User: The target is UPF0102 protein GX604_01360 from an Actinomycetes bacterium.

Target sequence: MKVTSTSKGRLAEDVALLHVENLGWEVLATRFHTPAGEVDILAWDQGCLVVIEVKARSGVRYGEGLEAVGPRKVRRLLGAAAYWLAGLERPPVMGVRLDVIVVELDTNSPRLLRHLRDVLAA

Starting nanobody, numbered sequentially: DVQLQASGGGSVQAGGSLRLSCVASQNIDDFSSMGWYRQVPGSQRERVALIGYVRTIYAGSVEGRFTISRDNAKNSIYLQMNNLKPEDSAVYYCRALINGVYWGQGTQVTVSS

Every structure and outcome here comes from computational prediction, with nothing measured in an assay.

In the first round, the nanobody's CDR3 residue L97 packs against target L17, V27, A29 and T30. Would you keep L97I or drop it?

Advisor: Drop it; predicted binding suffers. Isoleucine holds V27 and T30 but loses L17 and A29, probably because it branches too near the backbone to span this patch.

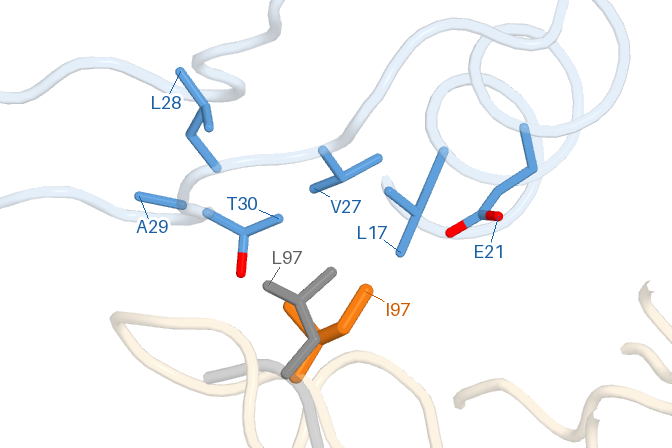
L97I beside target L17, V27, A29 and T30, with the old side chain gray, the new one orange and target residues blue. In every panel, a dashed line is a polar contact in that particular model; the text counts only contacts that most of the models share.

User: I98 in CDR3 hydrogen-bonds to target T30 through its backbone. Does I98G retain, exceed or fall short of the starting design's binding?

Advisor: It exceeds it in the prediction and becomes the current lead. G98 keeps that bond and adds a backbone-to-backbone one with T30. Removing the side chain may let the main chains settle together.

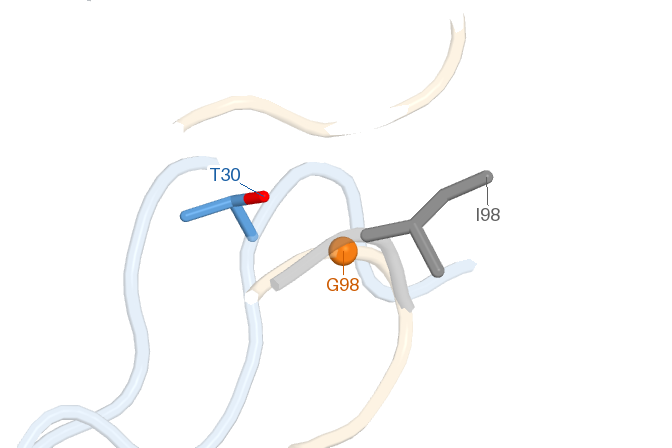
I98G beside target T30.

User: V101 in CDR3 rests against target L28. What's the verdict on V101I?

Advisor: Unfavourable, with weaker predicted binding. Isoleucine still rests against L28 and gains nothing, so the contacts don't explain the loss.

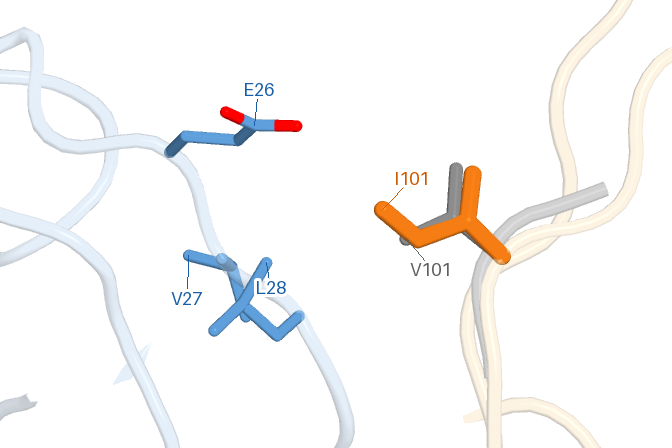
V101I near target E26, V27 and L28.

User: L50 in CDR2 packs against target E21. Keep L50R or drop it?

Advisor: Keep it as the current lead; modelled binding improves. R50 forms salt bridges with target D14 and E21, while the nanobody's R47 and R95 lose their hydrogen bond and salt bridge, respectively, to E21. A positive charge likely suits these acidic neighbours better than leucine does.

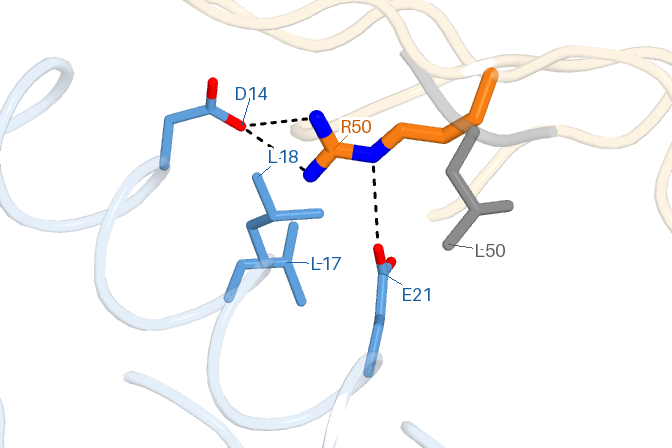
L50R with target D14, L17, L18 and E21.

User: R95 in CDR3 now only grazes target V27. How does R95G compare with the current lead?

Advisor: It falls far short in predicted binding. Glycine makes no stable contact with the target. So little direct contact is lost that arginine may matter for something else, such as supporting the loop.

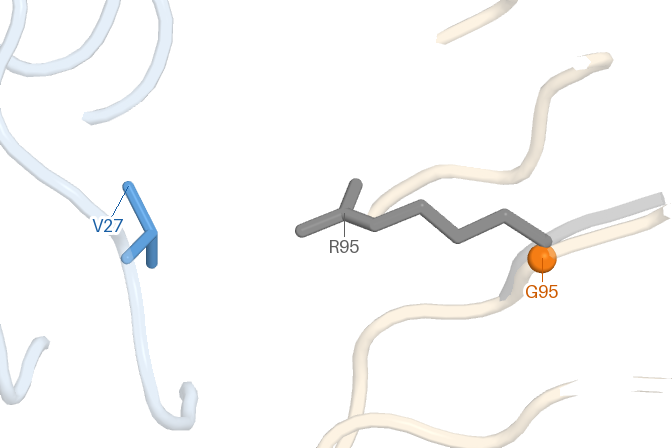
R95G near target V27.

User: Y53 in CDR2 hydrogen-bonds to target S7, packs against R10, L11 and D14, and bonds to D14 through its backbone. Your verdict on Y53R?

Advisor: Neutral; computed binding is about the same, so the tyrosine stays. Arginine loses S7 and L11 and brings a like charge near target R10. The surviving backbone bond and packing against R10 and D14 may be enough.

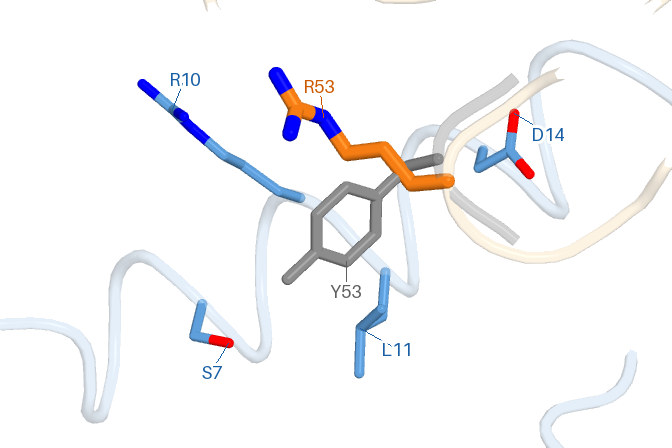
Y53R among target S7, R10, L11 and D14.

User: D29 in CDR1 makes a backbone hydrogen bond to target R10. Would you keep D29L?

Advisor: Either way; predicted binding hardly shifts, and the current lead stands. Leucine preserves the bond, which suggests the side chain matters little. The nanobody's F31 gains a backbone bond to R10, while its S32 loses a bond to target R31.

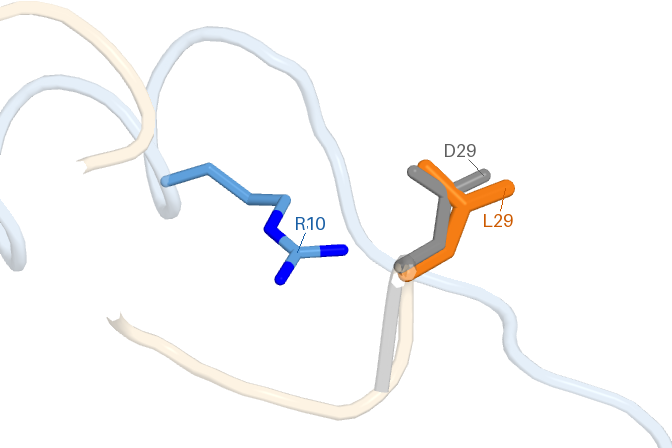
D29L beside target R10.

User: G98 hydrogen-bonds to target T30 through its backbone. Does G98H retain the current lead's binding?

Advisor: It falls well short, by prediction. The T30 bonds persist, though the nanobody's S32 loses its bond to target R31. The contacts explain little, but with glycine beating both isoleucine and histidine, a side chain here may crowd or strain the loop.

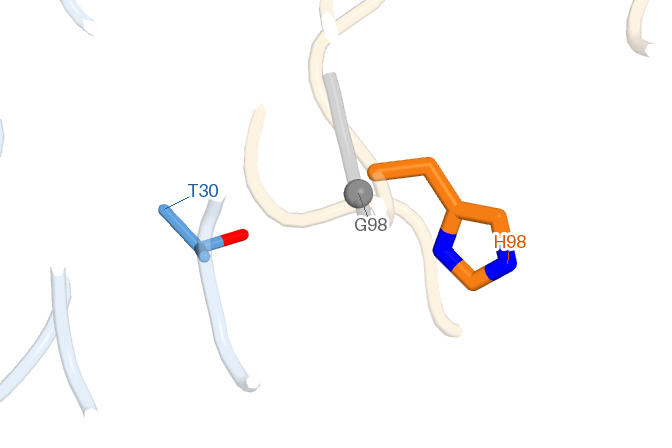
G98H beside target T30.

User: Back to the nanobody's R95, which just brushes target V27. What's the verdict on R95I?

Advisor: Strongly unfavourable for predicted binding. No reliable bound arrangement emerges, so there are no contacts to interpret. Neither glycine nor isoleucine replaces arginine, which fits an indirect role.

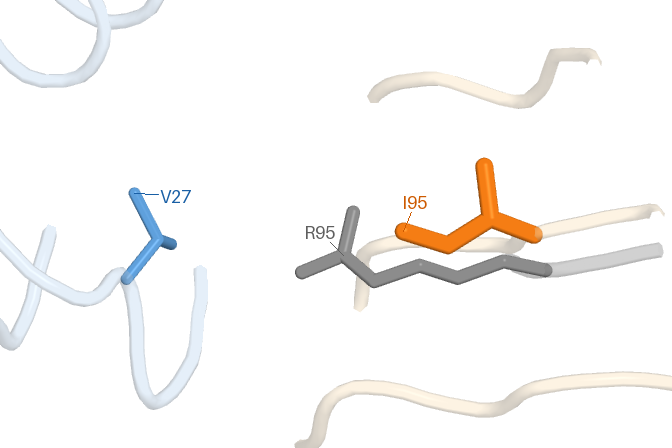
R95I near target V27.

User: G52 in CDR2 scarcely reaches target D14. Keep G52L or drop it?

Advisor: Keep it; predicted binding improves, making this the current lead. Leucine packs against target D14, L17 and L18, probably filling empty space over a hydrophobic part of the helix. The nanobody's R50 loses its D14 salt bridge, but its N99 gains contacts with target F32 and H33.

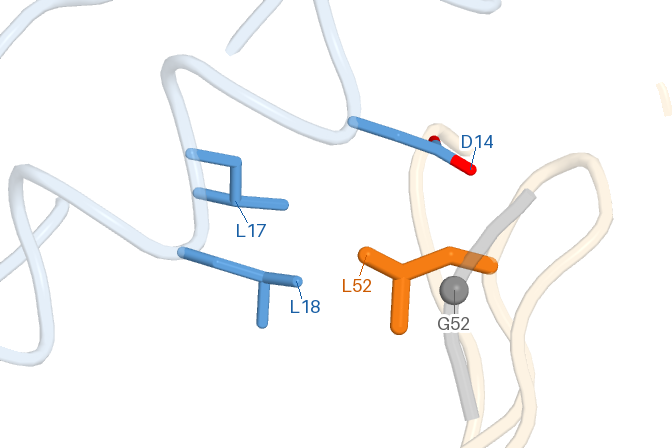
G52L against target D14, L17 and L18.

User: With L52 now covering target D14, L17 and L18, how does L52P compare?

Advisor: It falls far short of the current lead in the model. Proline keeps only D14, and the nanobody's R55 also loses L18. The ring is likely too short to cover the leucines and may distort CDR2.

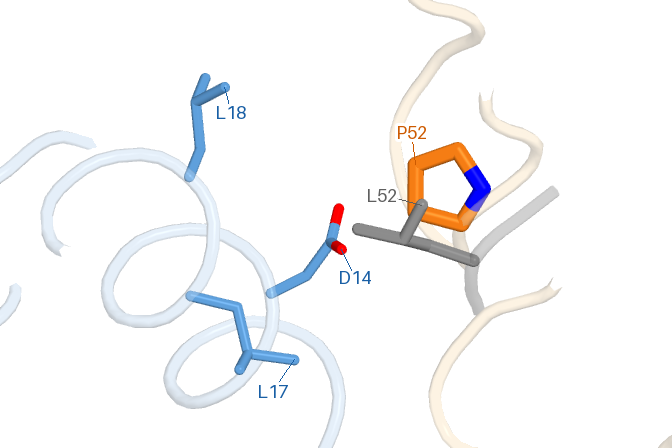
L52P beside target D14, L17 and L18.

User: N99 in CDR3 packs against target F32 and hydrogen-bonds to the backbone of H33. What about N99L?

Advisor: Unfavourable, with much weaker predicted binding. Leucine still meets F32 but cannot make the bond to H33, so asparagine's amide appears important.

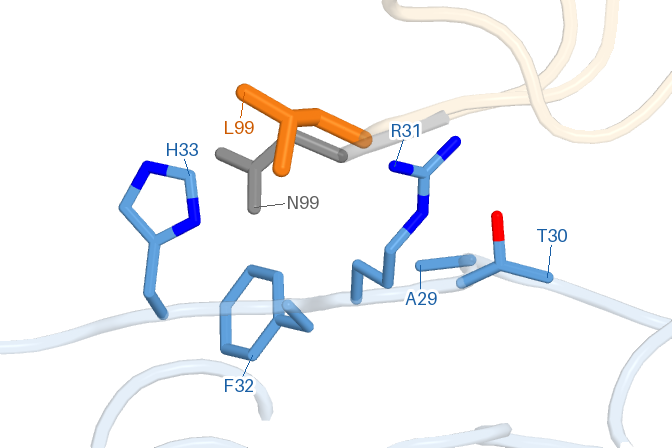
N99L near target T30, R31, F32 and H33.

User: D30 in CDR1 lightly touches target R31. Would you keep D30S or drop it?

Advisor: Either way; modelled binding barely moves, so D30 stays. Serine touches R31 just as lightly, suggesting that the negative charge contributes little.

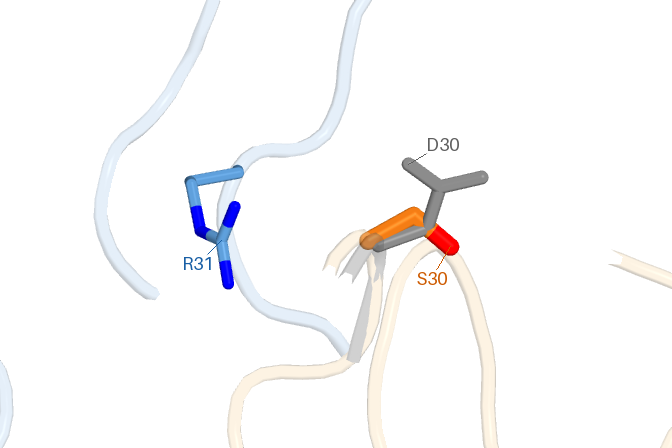
D30S beside target R31.

User: I57 in CDR2 packs against target L18. Does I57L retain, exceed or fall short of the current lead's binding?

Advisor: It is expected to retain it, and the current lead is unchanged. Leucine also packs against L18, a contact that seems to accept either hydrophobic shape.

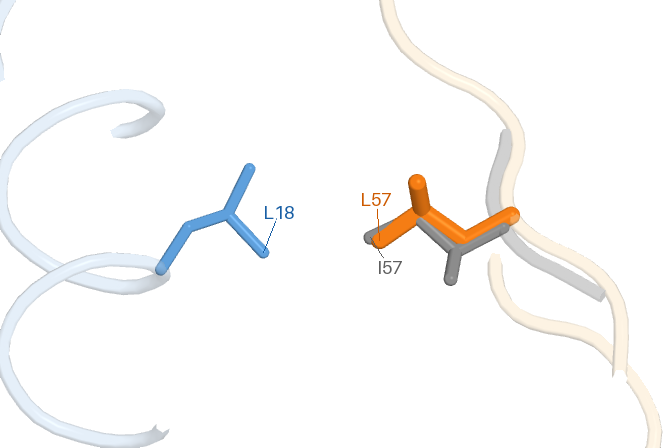
I57L against target L18.

User: G100 in CDR3 skims target L28 and A29. What's the verdict on G100S?

Advisor: Neutral, with predicted binding about level, so it isn't carried forward. Serine skims the same residues and is presumably small enough to fit.

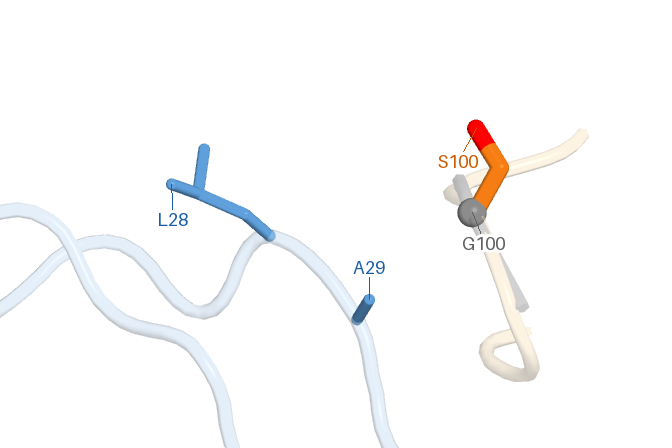
G100S near target L28 and A29.

User: S32 in CDR1 hydrogen-bonds to target T30 and R31 and packs against T30. Keep S32K or drop it?

Advisor: Drop it; predicted binding suffers badly. Lysine forms a salt bridge with target D14, bonds to the backbone of R10 and packs against E13, D14 and T30, but loses serine's hydrogen bonds. The new contacts apparently cannot replace the close fit of a small hydroxyl.

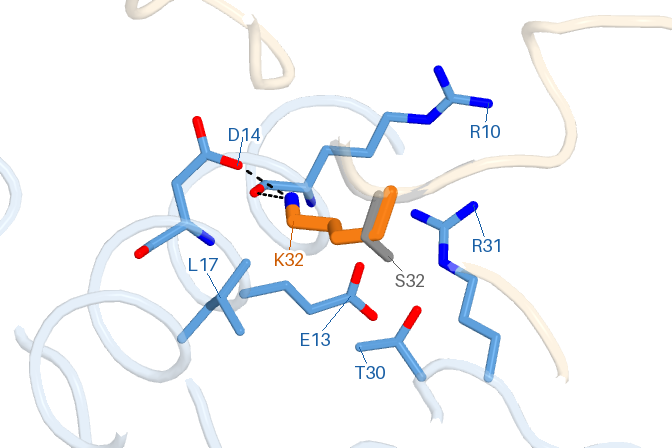
S32K among target R10, E13, D14, T30 and R31.

User: Returning to the nanobody's G100, in faint contact with target L28 and A29, how does G100I compare with the current lead?

Advisor: It falls far short in computed binding. Isoleucine gains no real packing, and the contacts offer no clear cause. Since serine is tolerated, the loop may be unable to accommodate a bulky, branched residue.

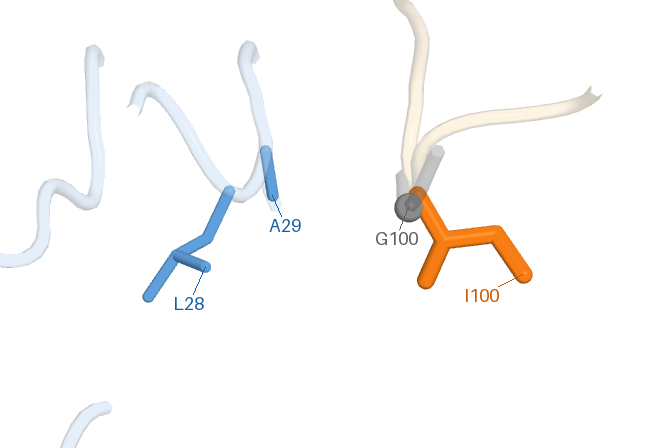
G100I near target L28 and A29.

User: The nanobody's L97 still packs against target L17, V27, A29 and T30. Your verdict on L97N?

Advisor: Unfavourable, with far weaker predicted binding. Asparagine only brushes target E21, V27 and T30. Together with the isoleucine result, this suggests the patch needs both leucine's hydrophobicity and its shape.

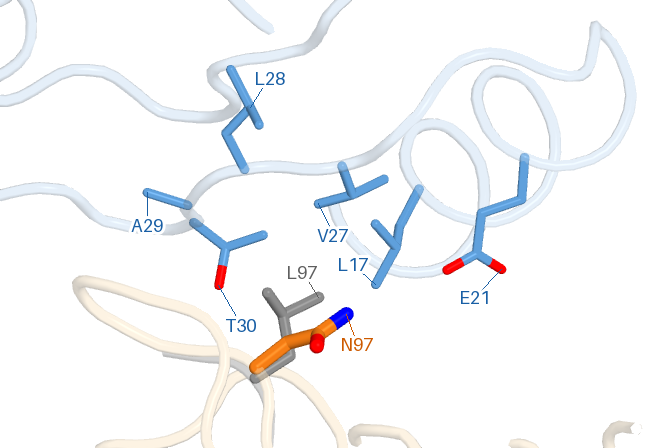
L97N near target L17, E21, V27, A29 and T30.

User: The nanobody's N99 rests against target F32 and bonds to the H33 backbone. Would you keep N99K?

Advisor: Drop it; modelled binding suffers greatly. Lysine loses the H33 bond and merely grazes target A29 through F32. As with leucine, the missing short amide is the likely reason.

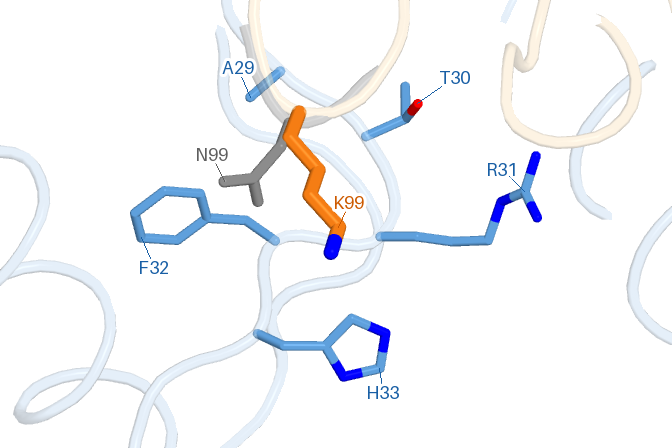
N99K near target A29, T30, R31, F32 and H33.

User: Which design is best overall, and what does this target want from a binder?

Advisor: The best carries L50R/G52L/I98G and is predicted to bind far better than the start, with a confidently modelled interface.

Final nanobody: DVQLQASGGGSVQAGGSLRLSCVASQNIDDFSSMGWYRQVPGSQRERVARILYVRTIYAGSVEGRFTISRDNAKNSIYLQMNNLKPEDSAVYYCRALGNGVYWGQGTQVTVSS

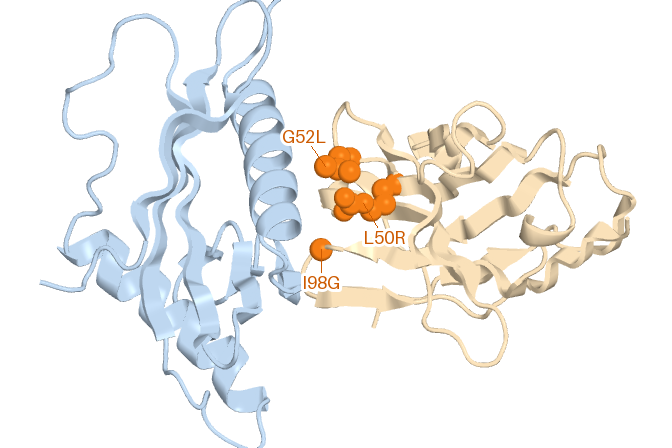
The final complex, with the target pale blue, the nanobody pale orange and the side chains changed from the start shown as orange spheres.

The predictions favour a CDR2 that covers the target's helix, with arginine at 50 pairing with target E21 and leucine at 52 over D14, L17 and L18. Along the neighbouring stretch of the target, they favour leucine at nanobody position 97 against L17, V27, A29 and T30, glycine at 98 for backbone bonding to T30, asparagine at 99 for F32 and H33, and serine at 32 for T30 and R31.

They also favour keeping the nanobody's R95 despite its slight contact, valine over isoleucine at 101, and a small residue at 100. Positions 29, 30, 53 and 57 tolerate the edits tried. What they disfavour is proline at 52, isoleucine or asparagine at 97, bulk at 98 or 100, and trading the short hydrogen-bonding side chains at 32 and 99 for larger ones, even when that adds a salt bridge.